The target was L1 transposable element RRM domain-containing protein.

Target sequence: MKIIEEQAIQTEKKIEQLDQKIMGKDKETEEALNHLEMDKASYYLRFQNVEEDKEENLALVMAGIIAELLQREKNEIINELDDVYRVFTSYARQHRLPREVHIRFARRQVKDIIYKNF

Starting minibinder sequence: SNLPPAAEGEAYLEWQPGVMLVTPVPGLRARIRELLQEGREDPSPAVLAEAIRYLRGMKRWLEAVPEESRDPAASRELFRMIDEALAELEAAQ

This is the structural model for those sequences.
């Protein structure tokens, strides 16, 4: 009787220790996910209300906009745009708005300068 | 102009007349959820194809990250989320 009760108490303590270890591992995983997401996102900006043109060269359009902001040559800016593309959203489609533009910059410093220039 | 409501912690910043700058793109998990929601709300061939293309591109990006540079559990969770979203959207095609 008493030995069985002590074994149950030790089992409950062990289960609690395992649960705390699992919760600690989940927190580490969450932190790793946040870090990976921050590393990727830190190179991107989103732009709204960029008019669509079926024959558009989106990279050149965005380079022109950014060059005007930074008072730089368009050719200097185009080399900083690593990827430029439009993204569907149901809100934009339902309201007949231009699709938003996502830009990945080759250098985080350039993205930060653009974002802080407000 | 009819812009979507800003998310918590976001603000629209007018940059040039008519062009609004928003915060950096959502994190990977939030983006996966957005793509899945877009495909659910409008399962047209064009919307599904674009969402699937984006998710496949995200998967290729994640595969290209060196294994020693990323946490295994975090990588498995992202791959799981991408693959589940792809399975649902591809089934809707």
């Amino acid at each position: 009787m008493k030995i069985i009760e002590e074994q149950a108490i030790q089992t409950e303590k062990k289960i609690e220790q395992l649960d705390q270890k699992i919760m600690g591992k989940d927190k580490e995983t969450e932190e790793a996910l946040n870090h990976l997401e921050m590393d990727k996102a830190s190179y991107y900006l989103r732009f709204q209300n960029v008019e669509e043109d079926k024959e558009e060269n989106l990279a050149l359009v965005m380079a022109g906009i950014i060059a005007e902001l930074l008072q730089r040559e368009k050719n200097e800016i185009i080399n900083e745009l690593d990827d430029v593309y439009r993204v569907f959203t149901s809100y934009a489609r339902q309201h007949r708005l231009p699709r938003e533009v996502h830009i990945r910059f080759a250098r985080r410093q350039v993205k930060d300068i653009i974002y802080k220039n407000f | 102009s009819n812009l979507p409501p800003a998310a918590e912690g976001e603000a629209y910043l007018e940059w040039q007349p008519g062009v609004m700058l928003v915060t950096p793109v959502p994190g990977l998990r939030a983006r996966i959820r957005e793509l899945l929601q877009e495909g659910r709300e409008d399962p047209s061939p064009a919307v599904l194809a674009e969402a699937i293309r984006y998710l496949r591109g995200m998967k290729r990006w994640l595969e290209a990250v060196p294994e020693e540079s990323r946490d295994p559990a975090a990588s498995r969770e992202l791959f799981r989320m991408i693959d589940e979203a792809l399975a649902e959207l591809e089934a809707a095609q």

All structures and binding effects described here were computed by a model, and none was measured in an experiment.

The first design combined p.Glu10Pro and p.Met20Gln. In the starting binder, Glu10 on strand 1 formed a salt bridge with target Arg46, and Met20 on strand 2 shared a backbone hydrogen bond with target Gln48. When introduced together, the mutations were predicted to impair binding, so the start remained the running best. No reliable pose emerged. Proline lacks both the charge and the backbone NH of glutamate and may have disturbed the strand, though either mutation could have been responsible.

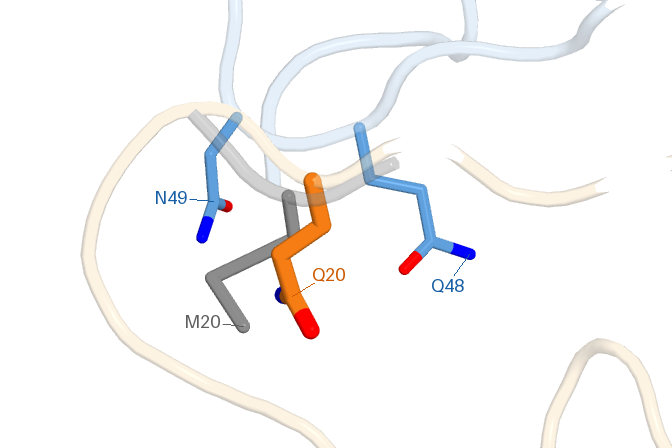
The p.Met20Gln site beside target Gln48 and Asn49, with the old side chain in gray, the new one in orange and target residues in blue. Dashes in these pictures mark polar contacts in a single prediction; some don't hold up in repeat predictions, and the text doesn't count them.

Next came p.Pro4Thr with p.Arg29Met. Binder Pro4 lay in a loop against target Tyr91, while Arg29 on helix 1 formed salt bridges with target Glu30 and Glu37 and also contacted Leu33 and Asn34. By the model's reckoning, this design was a weaker binder than the running best. Its placement was uncertain, but losing a positive charge beside acidic residues was a plausible cost.

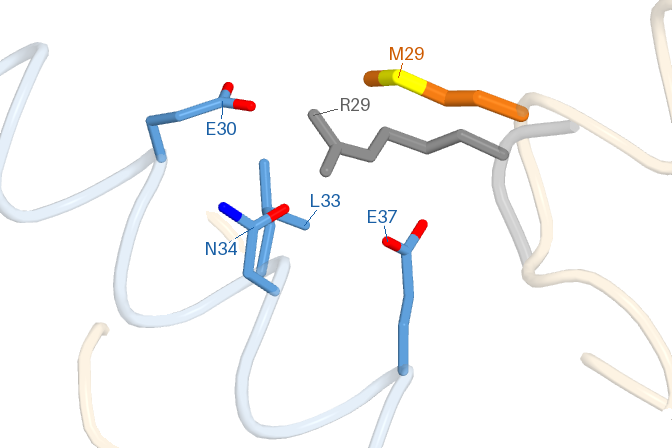
The p.Arg29Met variant laid onto the earlier pose, near target Glu30, Leu33, Asn34 and Glu37.

Another design reversed that arginine's charge with p.Arg29Glu and added p.Glu50Leu on helix 2, where binder Glu50 had touched target Phe88 and paired with Arg99. The variant showed reduced binding in the prediction. The model could not settle on a complex, perhaps because both mutations removed salt bridges and one pointed an acid toward other acids.

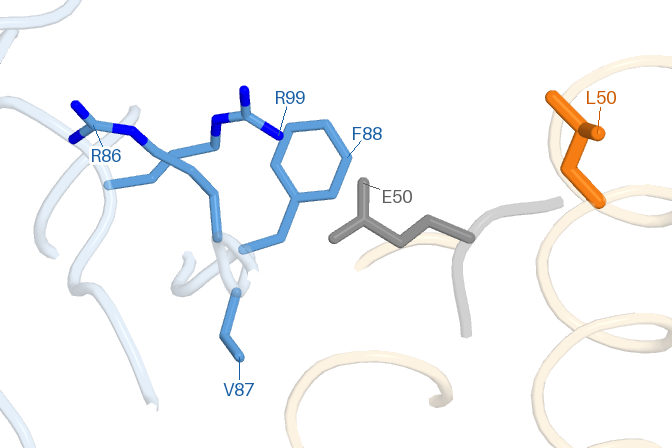
The p.Glu50Leu variant laid onto the earlier pose, near target Phe88 and Arg99.

The single mutation p.Gly27Asp added a side chain on helix 1, where the binder's glycine had only grazed target Glu37. Once it was in the sequence, expected affinity was lower. There was no dependable pose to inspect, although repulsion between the aspartate and target Glu37 would fit the result in this binding arrangement.

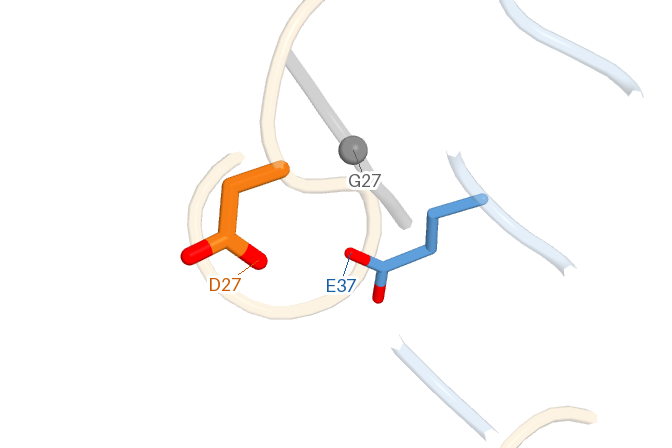
The p.Gly27Asp site beside target Glu37.

The mutations p.Trp15Met and p.Asp42Trp were tried together. Binder Trp15 on strand 1 sat among target Phe47, Ile65, Ile66, Leu69, Ile114 and Phe118, and the loop residue Asp42 formed a salt bridge with target Arg93. The computed verdict was an impaired binder, with no trustworthy pose. Methionine probably could not fill that hydrophobic pocket as a broad indole ring did, but the lost salt bridge may also have counted.

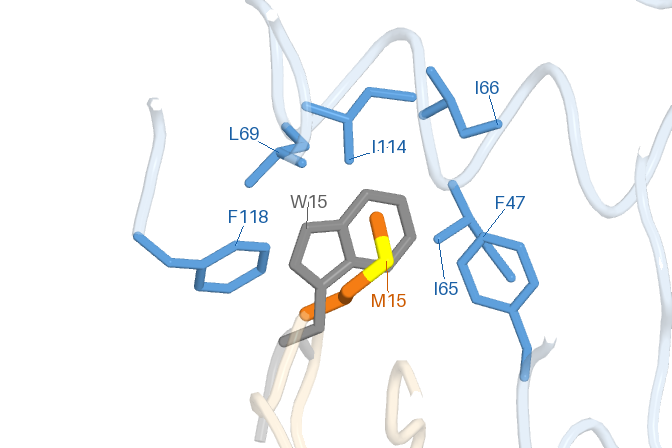
The p.Trp15Met site among target Phe47, Ile65, Ile66, Leu69, Ile114 and Phe118.

In the next design, p.Asp42Asn neutralized the same partner of target Arg93, and p.Leu78Phe enlarged a helix 3 residue that rested on target Leu33. In this binder, the pair reduced modelled binding. The new contacts could not be read reliably, leaving weaker charge pairing and crowding by the ring as possible causes.

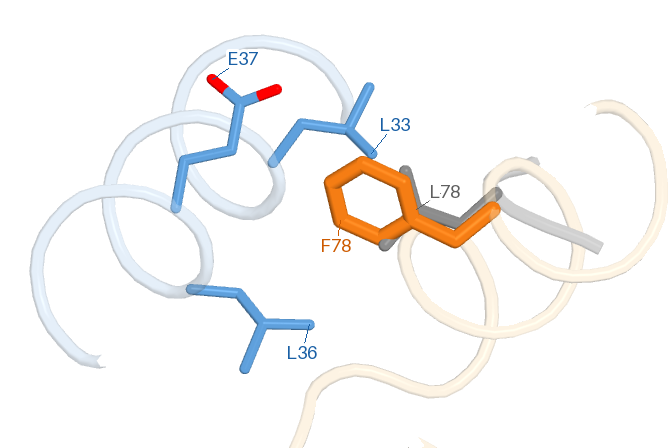
The p.Leu78Phe site near target Leu33, Leu36 and Glu37.

The pair p.Leu3Val and p.Pro4Ala trimmed the binder's N-terminal loop, where the Leu3 backbone hydrogen-bonded to target Tyr91 and Pro4 leaned on the same residue. When introduced, they had little effect on predicted binding and were not kept. Both positions held on to target Tyr91 and also reached Gln48, while binder Leu21 lost contact with target Leu45, Tyr115 and Phe118. The gains and losses may have cancelled.

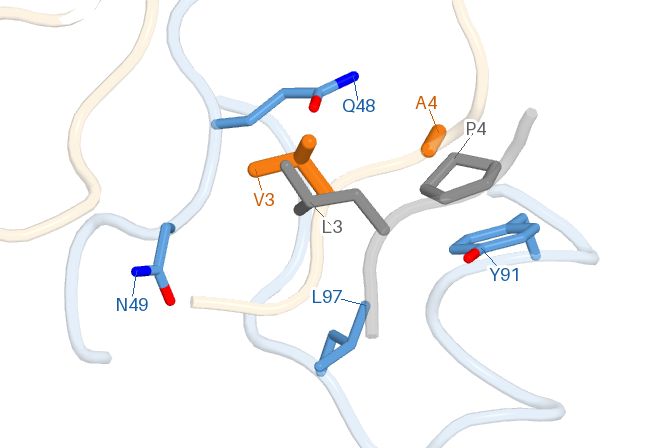
The p.Leu3Val and p.Pro4Ala sites with target Gln48, Asn49, Tyr91 and Leu97.

On its own, p.Met20Asn changed the strand 2 residue whose backbone paired with target Gln48. The model rated it a weaker binder than the running best, which was still the start, and could not place it with confidence. A backbone bond needs no particular side chain, so the effect was probably indirect: asparagine favors strands less than methionine does and may have loosened the pairing edge.

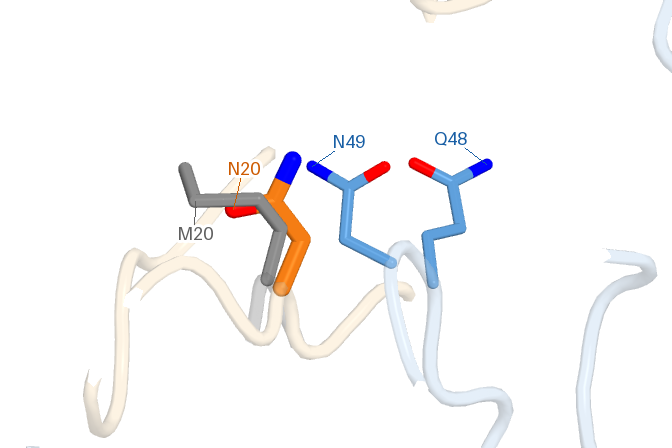
The p.Met20Asn site beside target Gln48 and Asn49.

With p.Tyr54Lys, a flexible, positive side chain replaced a helix 2 tyrosine that had packed against target Tyr85 and hydrogen-bonded to it. The variant showed greatly improved predicted binding and became the running best. The pose shifted, putting Lys54 against target Phe118. Binder Gln16 and Val19 gained contacts with target Ile65, and binder Arg31 reached the backbone of target Lys116. In exchange, binder Trp15 lost target Ile65 and Ile66, and binder Leu3 lost its bond to target Tyr91. The benefit probably came from this broader reseating as much as from the lysine's own contact.

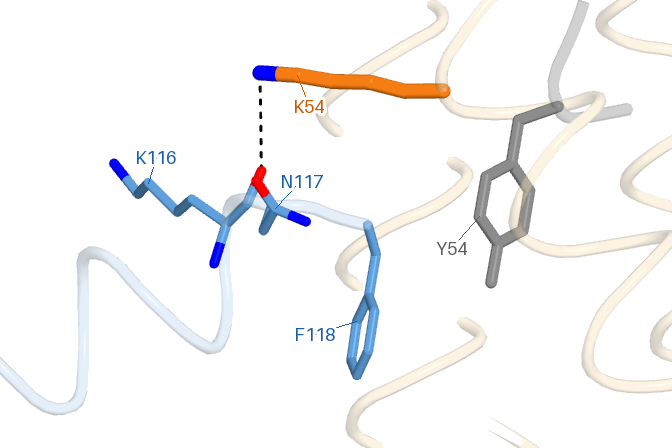
The p.Tyr54Lys site with target Lys116, Asn117 and Phe118, the old binder laid onto the new pose.

On that background, p.Glu10Arg and p.Tyr12Trp altered strand 1, where Glu10 paired with target Arg46 and Tyr12 lay against target Gln48. Once both were in the sequence, computed affinity was far lower. No convincing complex was found. An arginine facing target Arg46 would be expected to repel it, although the bulk of tryptophan could have contributed.

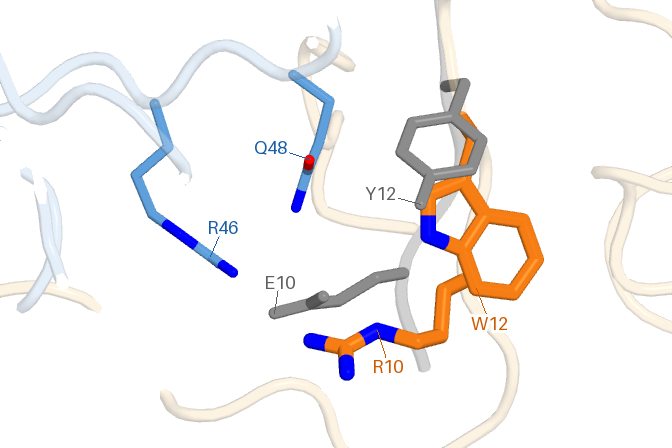
The p.Glu10Arg and p.Tyr12Trp variant laid onto the earlier pose, with target Arg46 and Gln48.

The following design joined p.Met20Arg to p.Arg31Gln. Binder Met20 now packed against target Gln48 as well as pairing with its backbone, and Arg31 on helix 1 hydrogen-bonded to the backbone of target Lys116 and Phe118. The model's verdict was a severely impaired binder whose position remained unresolved. A polar residue at position 20 may again have been unsuitable, and the shorter, neutral glutamine may have failed to replace the bonds of Arg31.

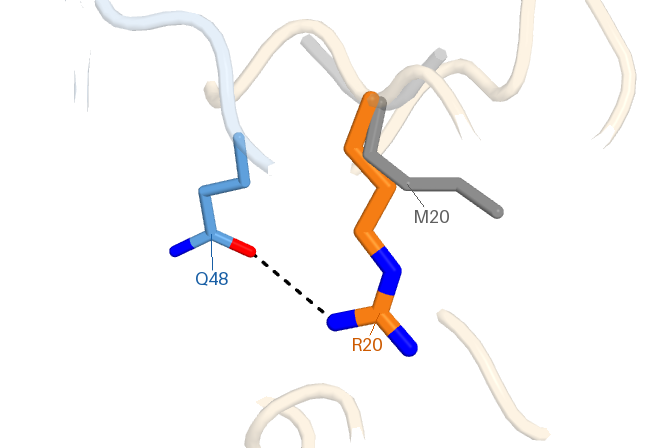
The p.Met20Arg site beside target Gln48.

The mutations p.Ser1His and p.Leu13Phe changed the binder's first residue, which had no lasting target contact, and a strand 1 leucine that touched target Phe118. In this binder, they sharply reduced predicted binding. His1 stayed free and Phe13 still met target Phe118, while binder Thr23 gained contact with target Tyr115 and binder Val19 lost target Ile65. These modest changes did not explain so large a drop.

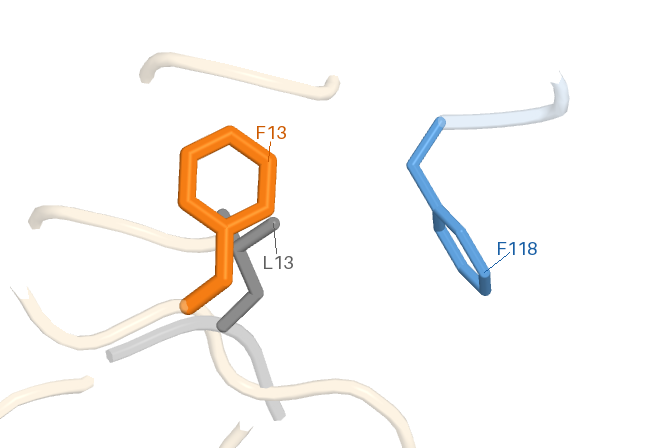
The p.Leu13Phe site beside target Phe118.

Then p.Leu21Arg was paired with p.Lys54Met. Binder Leu21 on strand 2 nestled against target Leu45, Phe47 and Phe118, the last of which binder Lys54 also touched. When introduced, the mutations were predicted to impair binding heavily, and they yielded no credible pose. Burying a charge among hydrophobic residues was a likely penalty, but it could not be separated from the loss of the lysine.

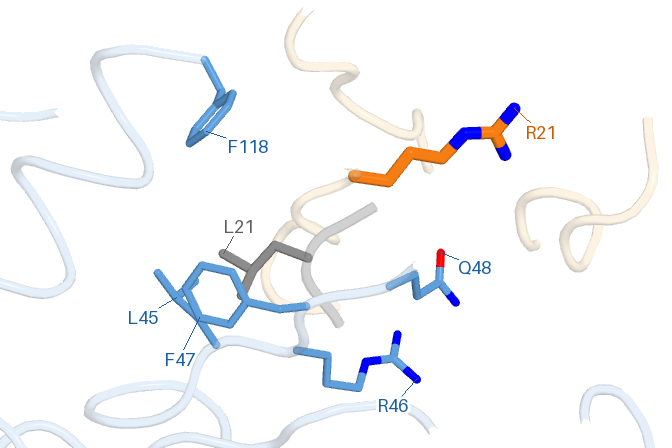
The p.Leu21Arg site with target Leu45, Arg46, Phe47, Gln48 and Phe118.

The mutation p.Gly27Asp returned, this time with p.Trp61Arg. The backbone of binder Gly27 now hydrogen-bonded to target Tyr115, and Trp61 on helix 2 lay against target Leu69 and Phe118. By the model's reckoning, this was a much stronger binder than the running best, and both mutations were carried forward. Asp27 rested on target Tyr115, and Arg61 kept only the Phe118 contact. Binder Trp15 regained target Ile65 and Ile66, while binder Gln16 lost its hydrogen bond to that Ile65 and Val19 its packing there. Removing the bulky Trp61 may have let Trp15 settle into its pocket, though neither mutation was tested alone here. Aspartate's earlier penalty may have belonged to the original pose, where position 27 neighbored target Glu37.

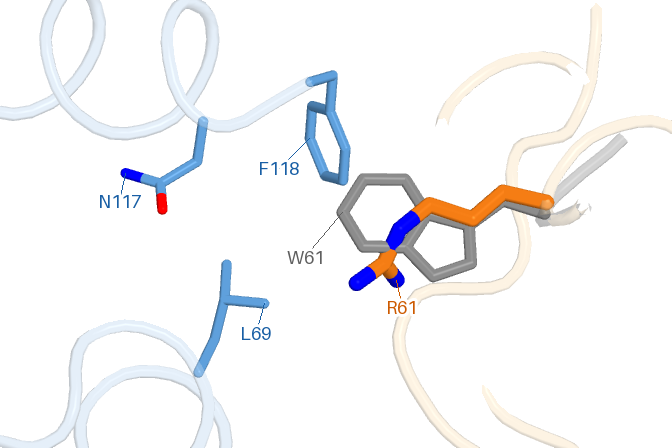
The p.Trp61Arg site with target Leu69, Asn117 and Phe118.

Next, p.Glu10Gln removed the charge from the binder's salt bridge partner for target Arg46. The variant showed essentially unchanged binding in the model and was not adopted. Gln10 hydrogen-bonded to the same arginine, suggesting that a neutral polar partner was enough at this site.

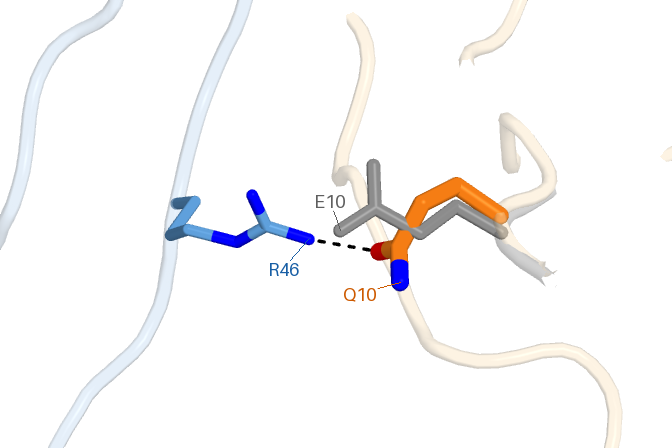
The p.Glu10Gln site beside target Arg46.

Another design carried p.Gln16Arg and p.Arg31Tyr. Binder Gln16 on strand 1 touched target Ile65, while binder Arg31 lay along target Lys116 and bonded to its backbone and that of Phe118. With both in the sequence, expected affinity was about the same, and the running best stood. Arg16 kept the Ile65 contact and added a salt bridge to target Glu68. Tyr31 retained only the contacts with target Lys116, and binder Lys54 slipped off target Phe118. The new charge pair may have offset those losses.

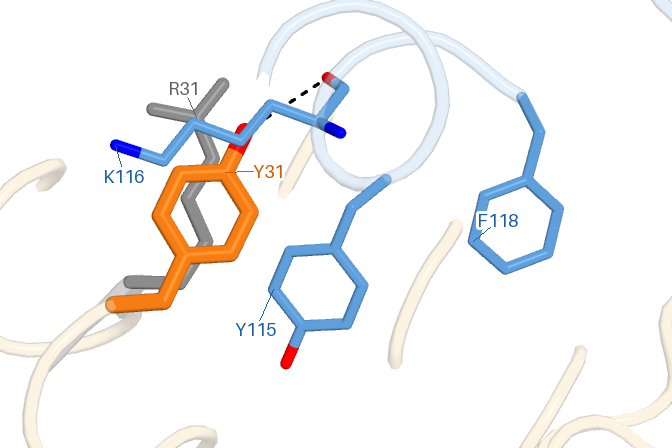
The p.Arg31Tyr site with target Tyr115, Lys116 and Phe118.

The mutation p.Asp27Leu put a hydrophobic side chain where the binder's aspartate rested on target Tyr115. The predicted verdict was an equivalent binder, so aspartate stayed. Leu27 only brushed target Met38 and Tyr115, while binder Arg31 gained a hydrogen bond to the backbone of that tyrosine. A negative charge at position 27 therefore seemed unnecessary.

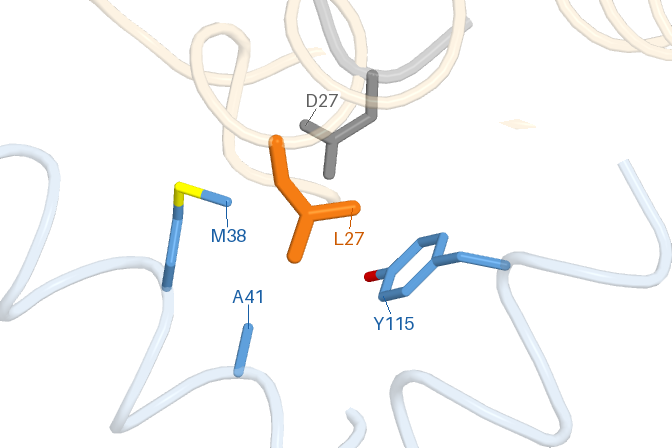
The p.Asp27Leu site with target Met38, Ala41 and Tyr115.

Both p.Met20Phe and p.Thr23Val fell on strand 2, where Met20 paired with the backbone of target Gln48 and Thr23 hydrogen-bonded to target Tyr115. In this binder, they boosted predicted binding, and the design became the running best. Phe20 preserved the backbone pairing. Val23 made only glancing contact with target Tyr115, which now hydrogen-bonded to binder Asp27. Phenylalanine and valine both suit strands and may have steadied this one, but their separate contributions were unknown.

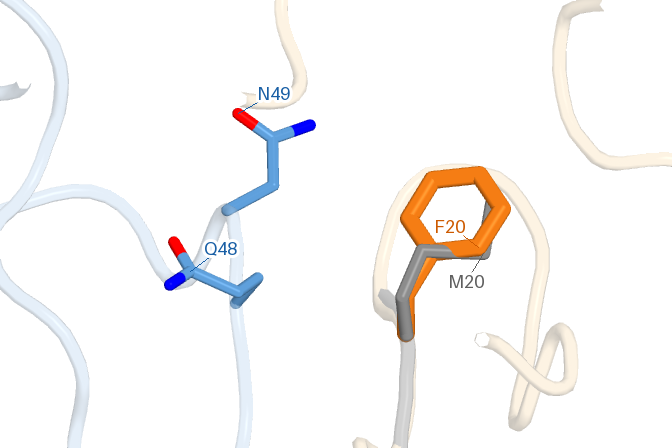
The p.Met20Phe site beside target Gln48 and Asn49.

With p.Glu10Asp, the binder's acidic side chain opposite target Arg46 was shortened by one carbon. When introduced, it had no appreciable effect on computed binding and was not retained. Asp10 kept the salt bridge and binder Val22 gained contact with target Gln48. The flexible arginine could apparently accommodate either length.

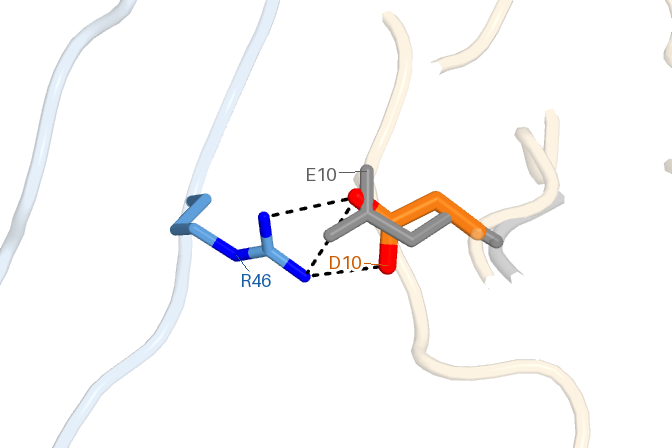
The p.Glu10Asp site beside target Arg46.

The best design in the series carried p.Met20Phe, p.Thr23Val, p.Gly27Asp, p.Tyr54Lys and p.Trp61Arg. It ranked far above the start in predicted binding, and its interface was modelled with confidence.

Final sequence: SNLPPAAEGEAYLEWQPGVFLVVPVPDLRARIRELLQEGREDPSPAVLAEAIRKLRGMKRRLEAVPEESRDPAASRELFRMIDEALAELEAAQ

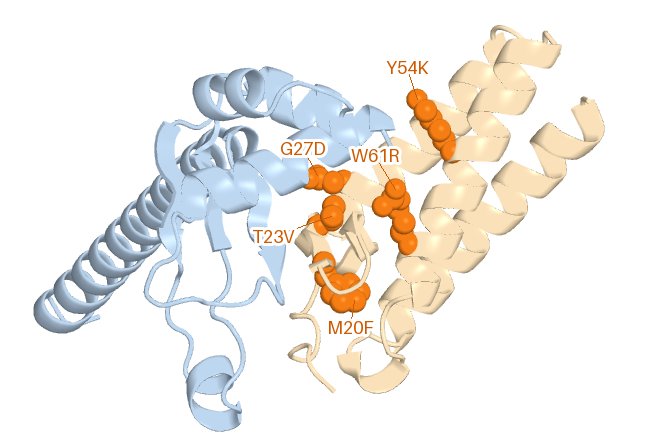
The whole final complex, with the target in pale blue, the binder in pale orange and the side chains that differ from the start as orange spheres.

Overall, the predictions favored a binder that paired a strand with the target's own and covered the adjacent hydrophobic patch. The backbones of binder Phe20 and Val22 bonded to target Gln48 and Arg46, respectively, and position 20 appeared to prefer a hydrophobic, strand-forming residue. Binder Trp15 supplied a large aromatic ring for the pocket lined by target Phe47, Ile65, Ile66, Leu69, Ile114 and Phe118, with the binder's Leu13 and Leu21 adding nonpolar cover. Farther along, binder Pro4 and Pro5 rested on target Tyr91.

The favored pose also engaged target Tyr115 to Phe118. Long, positive side chains at binder positions 31, 54 and 61 bonded to the backbone there or joined binder Met58 against target Phe118, with lysine at 54 the only gain traced to a single mutation. Because that phenylalanine ended the modelled chain, these contacts might differ in a longer protein. Binder position 10 accepted glutamate, aspartate or glutamine opposite target Arg46, and position 27 took aspartate or leucine in the shifted pose.

The predictions argued directly against asparagine at binder position 20, and against aspartate at 27 while it lay near target Glu37. On the weaker evidence of paired mutations, they also favored avoiding proline or arginine at binder position 10, larger residues at 12 and 13, a smaller one at 15, glutamine or arginine at 20, a buried charge at 21 and glutamine at 31.